# An antibody Fv against a charged loop of a DUF493 protein

A loop rich in lysine, asparagine and arginine poses a chemical problem: its polar groups are well served by water, and a binder that buries them must supply partners in return. Such a loop, flanked by strands with nonpolar patches, formed the site on a DUF493 domain-containing protein from Succinimonas. All structures and binding changes described here were predictions of a computational model, not observations.

Target sequence: MIAAAFGEVLNFPCSVKFRFIGENSGELHDNVRKFFTEDLRIVPAEIAPGRISKNGRYLTLNVTVEVSSEDMMNTVYREGARVPLVVHVL

Starting Fv: VH: QVQLQQSGAELVRPGTSVKVSCKASGYDFRSIAIQWIKQRPGQGLEWIGVINPEYGVTDYNANFKGKATLTADKSSSIVYMQLSSLTSDDSAVYFCARSGEKKRYGFHYWGQGTTLTVSS VL: DVVMTQTPLSLPVSLGDQASISCSSSQSVVDFDGDTQVHWYLQKPGQSPKLLIYKVSNRASGVPDRFSGSGSGTYFTLKISRVEAEDLGVYFCSQDTRDSITFGGGTKLEIK

The two are predicted to dock like this:
Amino acid sequence: MIAAAFGEVLNFPCSVKFRFIGENSGELHDNVRKFFTEDLRIVPAEIAPGRISKNGRYLTLNVTVEVSSEDMMNTVYREGARVPLVVHVL
Amino acid sequence: QVQLQQSGAELVRPGTSVKVSCKASGYDFRSIAIQWIKQRPGQGLEWIGVINPEYGVTDYNANFKGKATLTADKSSSIVYMQLSSLTSDDSAVYFCARSGEKKRYGFHYWGQGTTLTVSS
Amino acid sequence: DVVMTQTPLSLPVSLGDQASISCSSSQSVVDFDGDTQVHWYLQKPGQSPKLLIYKVSNRASGVPDRFSGSGSGTYFTLKISRVEAEDLGVYFCSQDTRDSITFGGGTKLEIK
Repeated sequence: MIAAAFGEVLNFPCSVKFRFIGENSGELHDNVRKFFTEDLRIVPAEIAPGRISKNGRYLTLNVTVEVSSEDMMNTVYREGARVPLVVHVL
Repeated sequence: QVQLQQSGAELVRPGTSVKVSCKASGYDFRSIAIQWIKQRPGQGLEWIGVINPEYGVTDYNANFKGKATLTADKSSSIVYMQLSSLTSDDSAVYFCARSGEKKRYGFHYWGQGTTLTVSS
Repeated sequence: DVVMTQTPLSLPVSLGDQASISCSSSQSVVDFDGDTQVHWYLQKPGQSPKLLIYKVSNRASGVPDRFSGSGSGTYFTLKISRVEAEDLGVYFCSQDTRDSITFGGGTKLEIK
């Protein structure tokens, strides 16, 4: 639980699972996939469904991807939250 | 036209299980979650649970965990609700419902309801 | 859970009257998107509920403009400017955020 700078606790490259929480529509998966493939130029190993919110509006996508650097990690958290339909990246 | 067509009325004995269906048509079944709501005679509305039909992911009102199980059949565009260990408290009308598109929230579409009578 | 409290429980009216129904929430009903998620339904005898107003003040498709919704914070109101016979039935408010979906206890709109 203790947060530290990612470069201090991780040896890059490494496999990371990001949780993308976004609006539950048919486009969410493709928007998240395109963020990695087009903007970051990497293919995720997996994009898997997680939880659905009680009102049915928000879906978690668990994205497993190899992260090459602390800069990439920070870019995912910062720019991933700006992906259409995405609300949070954890 | 969006339609949610539910299965017919059920008369069942206590201690048994029943499976109610909700057939969706007129839209992309994968794109919008289906909700289930209970209404006992002369009483208000109680939310049961939700299913994402694309992935089969569910969540439930704590009062219905262990009572209700939601599943989906994508090939037929049907959501099912199974109610187990039935008692007289389960006698009610059960509705499936879904939201509108493009952030038109609230339940814009409702099934016609399925009356369940649990009688000893 | 968020408790939705409706008043009055029963509202007797004459046709043509203005009607007003209130709903309060026990806590905030703003979801992730910043929108207030309060909705109003009418249920006529033997029918499914029908959505009238969503997100406080937006009329659902086909709902006459004599229905209006308003409110902010934890207090919300449905108004009918001139009650018609087709408006009789039970009105429910609801909230549906990511963490809970709950309904008010209902208000029966009926003829005096």

Numbering was sequential along each chain, not by an antibody convention. In the starting model, VH and VL closed around the target loop from Ile52 to Arg57. Each design was made from, and compared with, the best so far, called the reference.

## The flanks of the site

The first design swapped VL Phe32 to Pro and VH Gly106 to Thr, for a large predicted loss. Phe32 had rested against target Tyr58, Val87 and His88, while Gly106 grazed Arg57. No reliable complex emerged, perhaps because proline removed the aromatic surface or threonine crowded CDR-H3.

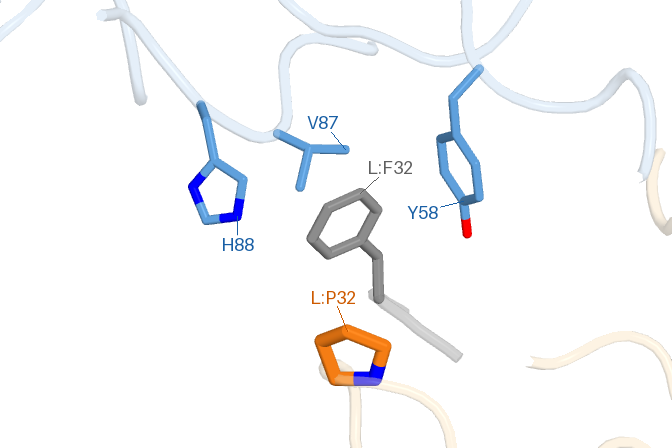
VL Phe32 to Pro, overlaid on the earlier pose, with the old side chain gray, the new one orange and target Tyr58, Val87 and His88 blue. Throughout, dashed lines are the polar contacts of just the one model drawn; the text counts only contacts that most of the models share.

Combining VH Thr58 to Trp with VL Asp99 to Val was computed to be highly unfavorable. The original residues only brushed target Ile52 and Lys54, respectively, so lost contacts hardly explained why the pose became uncertain.

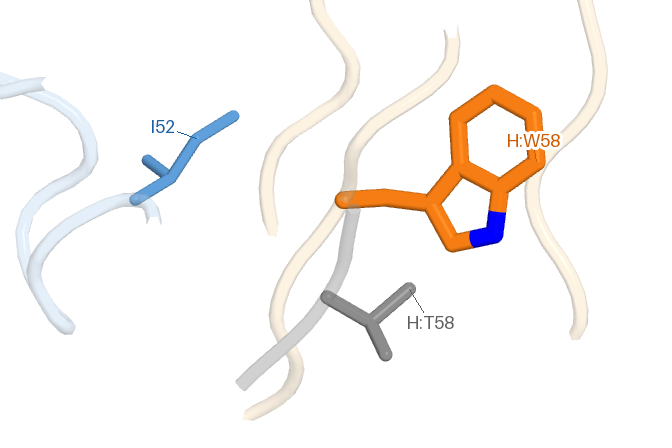
VH Thr58 to Trp near target Ile52.

## The surface beneath the target loop

With VH Ala33 to Phe and VH Val50 to Asp, predicted affinity fell sharply. Ala33 had lain against target Gly56, and Val50 against Ile52 and Lys54. Added bulk or a buried charge could account for the lack of a dependable pose.

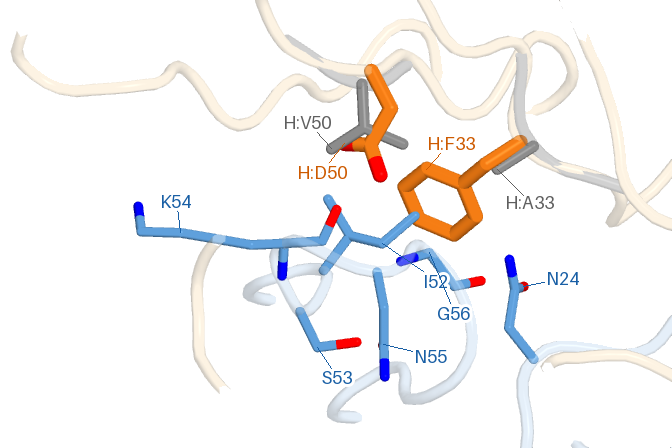
VH Ala33 to Phe and Val50 to Asp, overlaid on the earlier pose beside target Ile52 to Gly56.

A design with VH Val50 to Ile and VL Ile101 to Gln was predicted to bind far more weakly, and could not be placed with confidence. Both original residues had touched target Lys54, and Ile101 also met Asn55. The lysine's hydrocarbon stem may have needed closely fitted nonpolar neighbors.

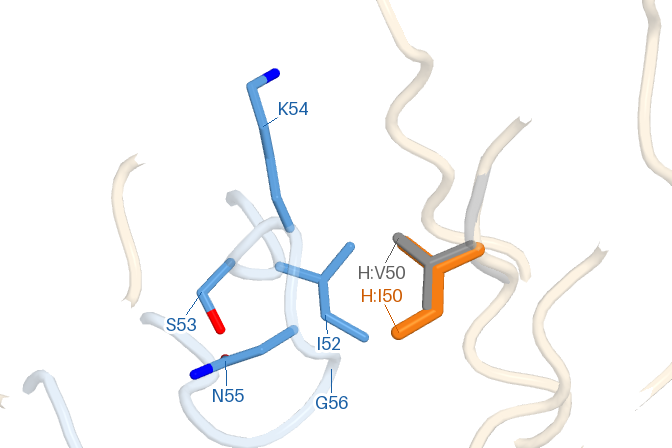
VH Val50 to Ile, overlaid on the earlier pose beside target Ile52 and Lys54.

## Around target Asn55, Arg57 and Tyr58

Swapping VL Phe32 to Leu and VL Asp33 to Val brought a large predicted loss, with no trustworthy pose. Leucine kept the hydrophobicity but not the flat ring that had met target Tyr58. Valine removed a charge from a residue that only skimmed that tyrosine.

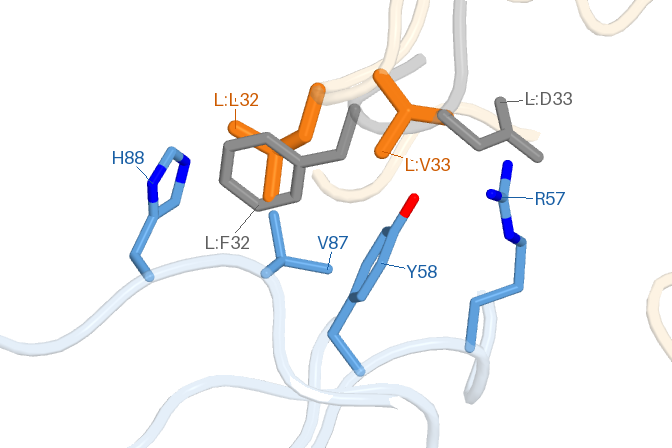
VL Phe32 to Leu and Asp33 to Val near target Arg57, Tyr58, Val87 and His88.

VH Gln35 to Asn, together with VL Gln37 to Asp, was computed to be strongly unfavorable and left the binding mode unresolved. The glutamines had hydrogen-bonded to the target Asn55 backbone and to Arg57, respectively. Both replacements were one carbon shorter and may have fallen out of reach.

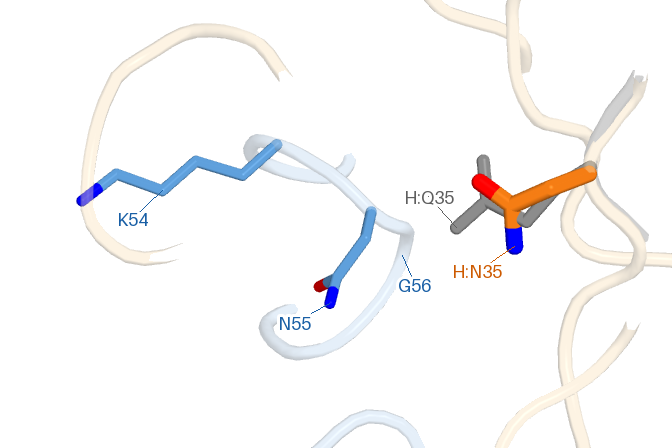
VH Gln35 to Asn beside target Lys54, Asn55 and Gly56.

For VH Tyr105 to Trp with VL Thr97 to Ala, predicted affinity dropped steeply. Tyr105 had leaned on target Arg57, and Thr97 had bonded through its backbone to Asn55. Alanine retains that backbone, so the uncertain pose might have reflected a changed loop shape or the larger ring.

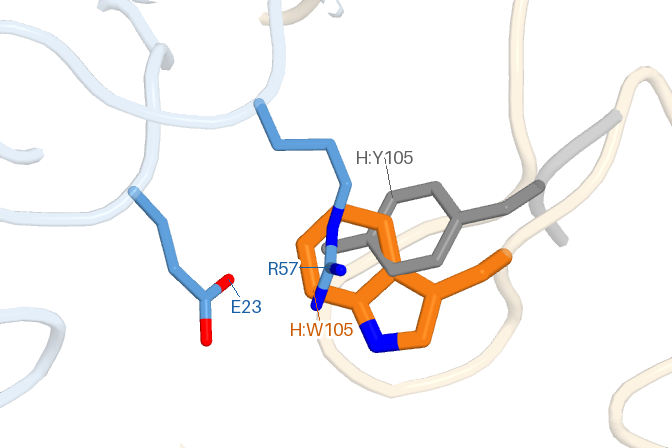
VH Tyr105 to Trp near target Glu23 and Arg57.

Pairing VL Phe32 to Tyr with VL Asp96 to Glu gave a predicted gain, and this design became the reference. Tyr32 kept the ring contacts with target Tyr58, Val87 and His88. Glu96 retained the backbone hydrogen bond to Asn55 but gave up the hydrogen bond and salt bridge to Arg57.

That arginine also lost its bond to VL Gln37, gaining instead a salt bridge with VL Asp33 and a hydrogen bond with VH Tyr105. VL Thr97 now paired backbone to backbone with target Asn55. This rearrangement may have helped, although neither swap could be credited alone.

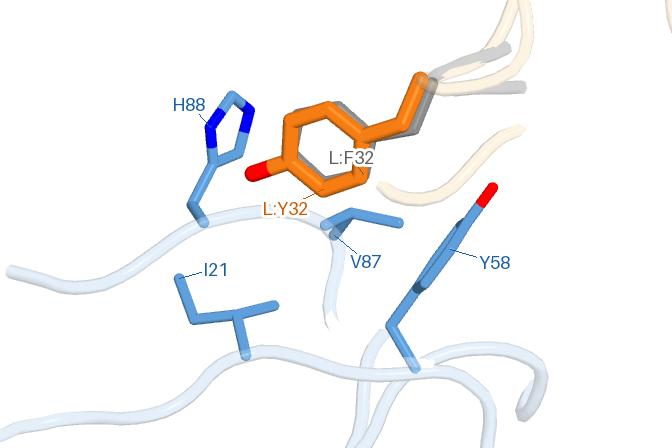
VL Phe32 to Tyr beside target Ile21, Tyr58, Val87 and His88.

Introducing VH Tyr105 to Asp and VL Thr97 to Glu produced a large predicted loss and no convincing complex. The acids complemented the target loop's charge, but replaced a ring that covered and bonded to Arg57 and a residue whose backbone held Asn55. Charge alone was apparently insufficient.

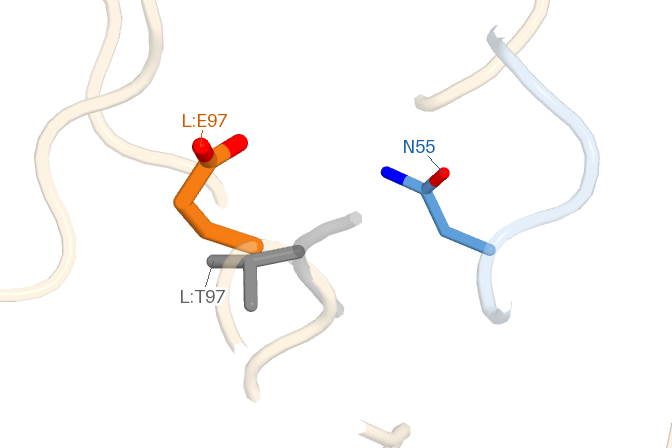
VL Thr97 to Glu, overlaid on the earlier pose beside target Asn55.

The design carrying VH Gln35 to Tyr and VL Ser100 to Glu was predicted to bind much more weakly, in no well-defined orientation. Gln35 had bonded to the backbone of target Lys54 and Asn55, whereas Ser100 scarcely reached Lys54. A rigid ring may have been unable to reproduce the amide's bonds.

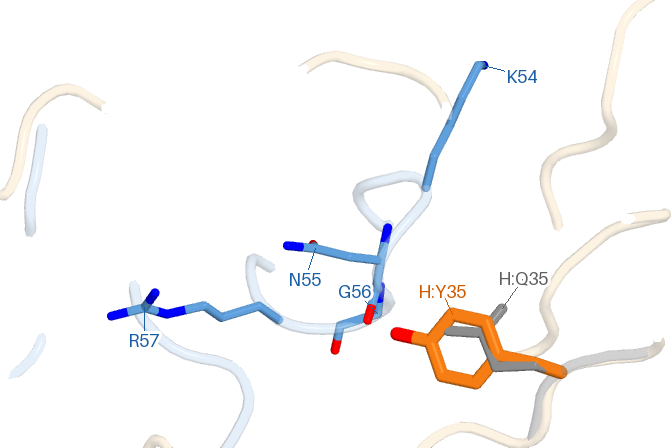
VH Gln35 to Tyr beside target Lys54 to Arg57.

## The VH loops near target Asn24

VH Ser31 to Thr left predicted affinity essentially unchanged, and was not kept. Serine had lightly touched target Asn24. Threonine extended this to Ser25 and Gly26, but the contact remained glancing.

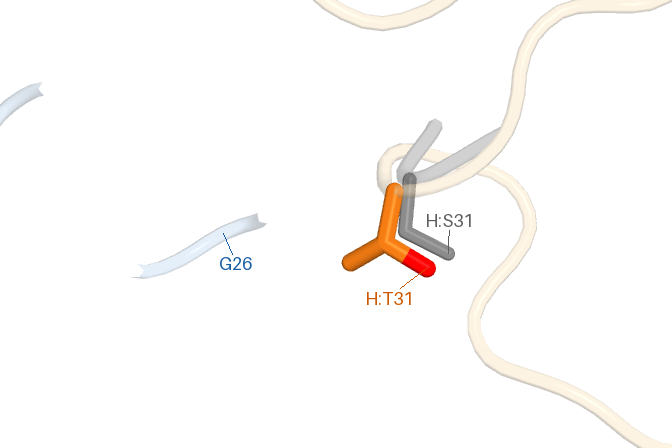
VH Ser31 to Thr near target Gly26.

With VH Asn52 to Leu, predicted affinity rose, and the swap entered the reference. Asparagine had hydrogen-bonded to target Asn24 and touched Ile52. Leucine gave up the bond but nestled against Asn24, Ile52 and Leu59, suggesting that this largely nonpolar patch preferred a hydrocarbon partner.

The VH Ser31 backbone now bonded to target Asn24, and VH Lys102 reached Glu23. Target Arg57, meanwhile, lost its hydrogen bond with VH Tyr105 and its salt bridge with VL Asp31.

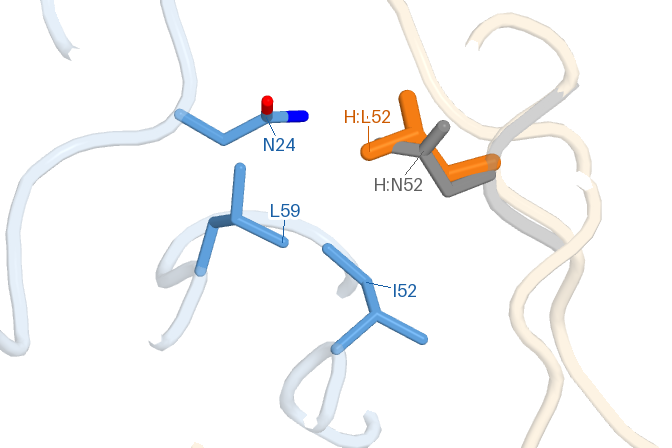
VH Asn52 to Leu among target Asn24, Ile52 and Leu59.

Revisiting VH Ser31 to Thr, now with VH Tyr105 to His, was computed to be unfavorable. His105 still lay against target Arg57 and added a hydrogen bond to it, while VH Ser99 bonded to the Asn55 backbone. However, Thr31 lacked the backbone bond to Asn24, and VH Lys102 left Glu23. Either these losses or the smaller ring may have outweighed the new bonds.

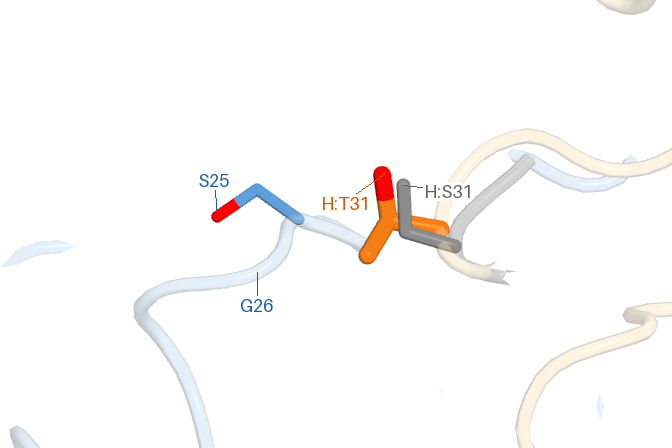
VH Ser31 to Thr near target Ser25 and Gly26.

## The VL loops and their VH neighbors

VL Arg98 to Glu led to a predicted loss. Glutamate preserved both the backbone bond to target Lys54 and the contact with Tyr58, and salt bridges formed from VH Lys102 to Glu23 and from VL Asp31 to Arg57. Yet VL Asp31 and Glu96 lost their hydrogen bonds to target Asn55, and VL Asp33 no longer pressed against Arg57. Holding Asn55 may have mattered more than adding ion pairs.

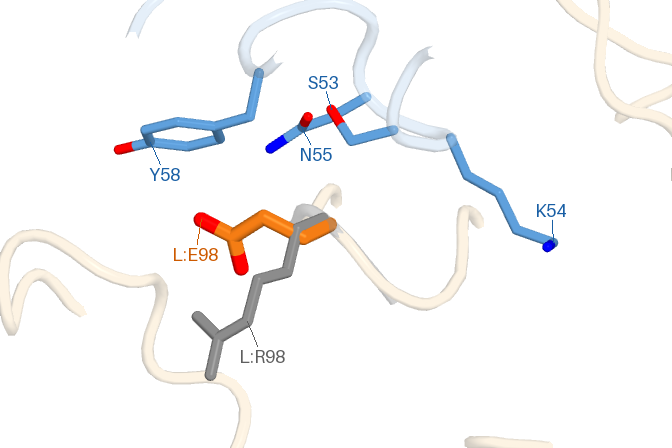
VL Arg98 to Glu beside target Lys54, Asn55 and Tyr58.

Predicted affinity fell a long way with VH Gly100 to Val and VL Tyr32 to Glu, and the pose was in doubt. Gly100 had just touched target Asn55 and Arg57, where valine might have crowded the loop. Glutamate put a charge where a ring had covered Tyr58, Val87 and His88.

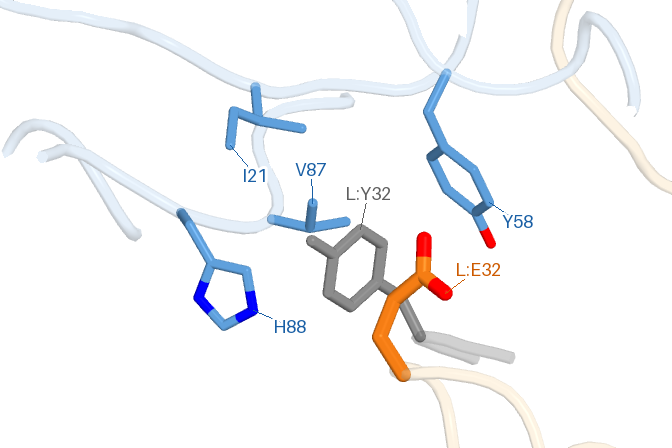
VL Tyr32 to Glu, overlaid on the earlier pose near target Tyr58, Val87 and His88.

VH Ser31 to Asp with VL Tyr32 to Gln was also computed to be highly unfavorable, yielding no credible arrangement. Glutamine, though neutral, likewise offered the target strands no ring, and aspartate might have disturbed the backbone bond to Asn24.

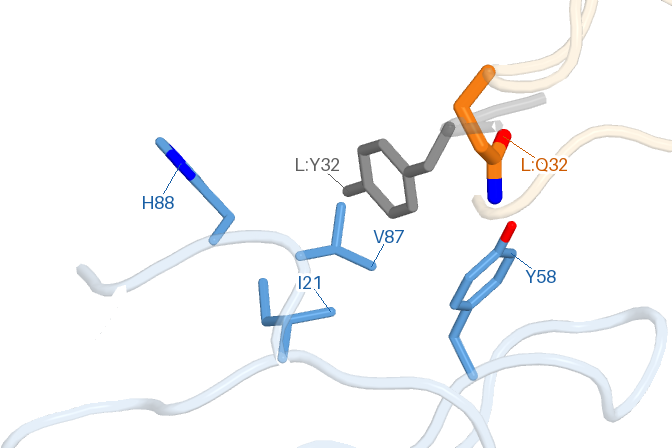
VL Tyr32 to Gln near target Tyr58, Val87 and His88.

Swapping both VH Tyr105 and VL Tyr32 to Ile caused a large predicted loss, and the Fv could not be positioned reliably. Branched hydrocarbons were presumably a poor substitute for a flat face against target Arg57, Tyr58 or both.

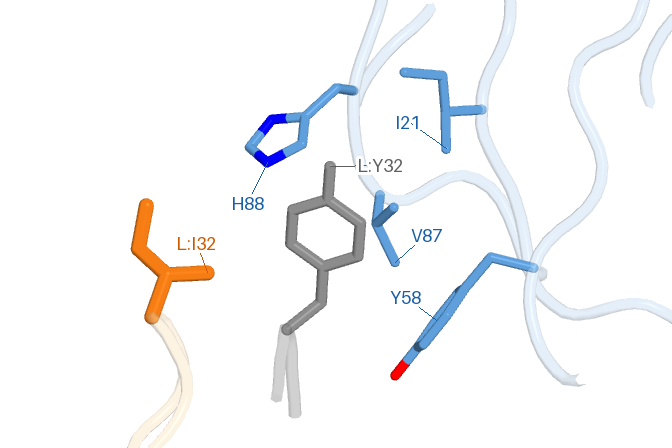
VL Tyr32 to Ile, overlaid on the earlier pose near target Tyr58, Val87 and His88.

A design joining VL Gln37 to Gly and VL Thr97 to Tyr was predicted to bind far more weakly, again without a settled pose. Gln37 had only grazed target Arg57, while Thr97 paired with the Asn55 backbone. A cavity at one position or bulk at the other could have reshaped the VL loops.

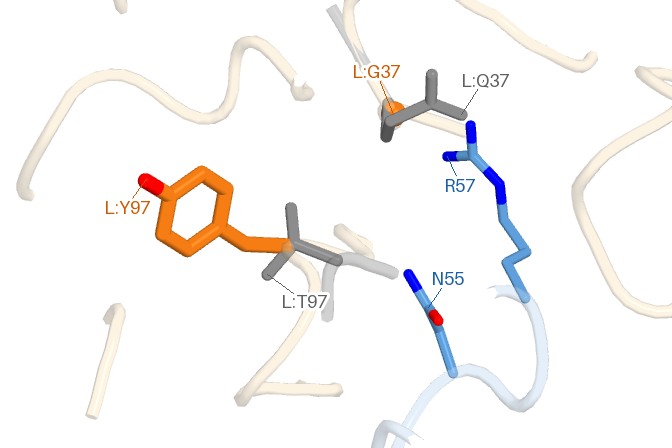
VL Gln37 to Gly and Thr97 to Tyr near target Asn55 and Arg57.

## What the target asked of a binder

The best design carried VH Asn52 to Leu, VL Phe32 to Tyr and VL Asp96 to Glu. It showed a large predicted gain over the start, with a moderately confident interface.

Final Fv: VH: QVQLQQSGAELVRPGTSVKVSCKASGYDFRSIAIQWIKQRPGQGLEWIGVILPEYGVTDYNANFKGKATLTADKSSSIVYMQLSSLTSDDSAVYFCARSGEKKRYGFHYWGQGTTLTVSS VL: DVVMTQTPLSLPVSLGDQASISCSSSQSVVDYDGDTQVHWYLQKPGQSPKLLIYKVSNRASGVPDRFSGSGSGTYFTLKISRVEAEDLGVYFCSQETRDSITFGGGTKLEIK

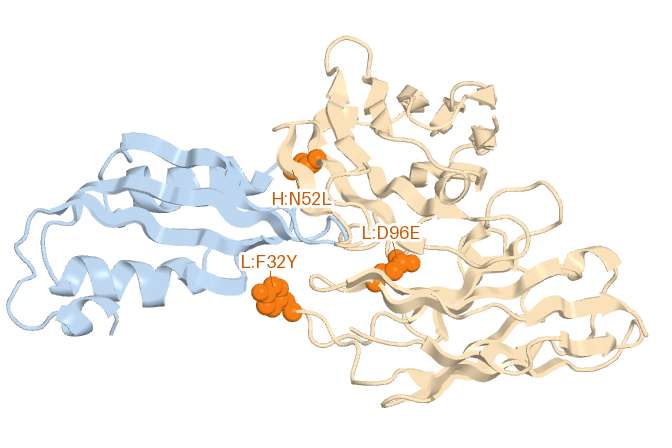
The final complex, with the target pale blue, the binder pale orange and side chains that differ from the start as orange spheres.

The predictions favored a close polar grip on target Lys54 and Asn55, supplied by the side chains of VH Gln35 and VL Asp31 and the backbone of VL Glu96, Thr97 and Arg98. VH Trp47, VH Val50 and VL Ile101 lined the lysine's stem. Acids at VH Asp59 and VL Asp33 met the charges of target Arg51 and Lys54, and of Arg57, respectively.

Around this core, the predictions favored leucine at VH 52 against target Ile52 and Leu59, the only gain traced to a single swap. They also pointed to an aromatic ring at VL 32 over target Tyr58, Val87 and His88, and to tyrosine at VH 105 against Arg57, although this evidence came from paired swaps. They argued against removing those rings, resizing the residues that cradled the loop, or adding acids merely because the loop was basic.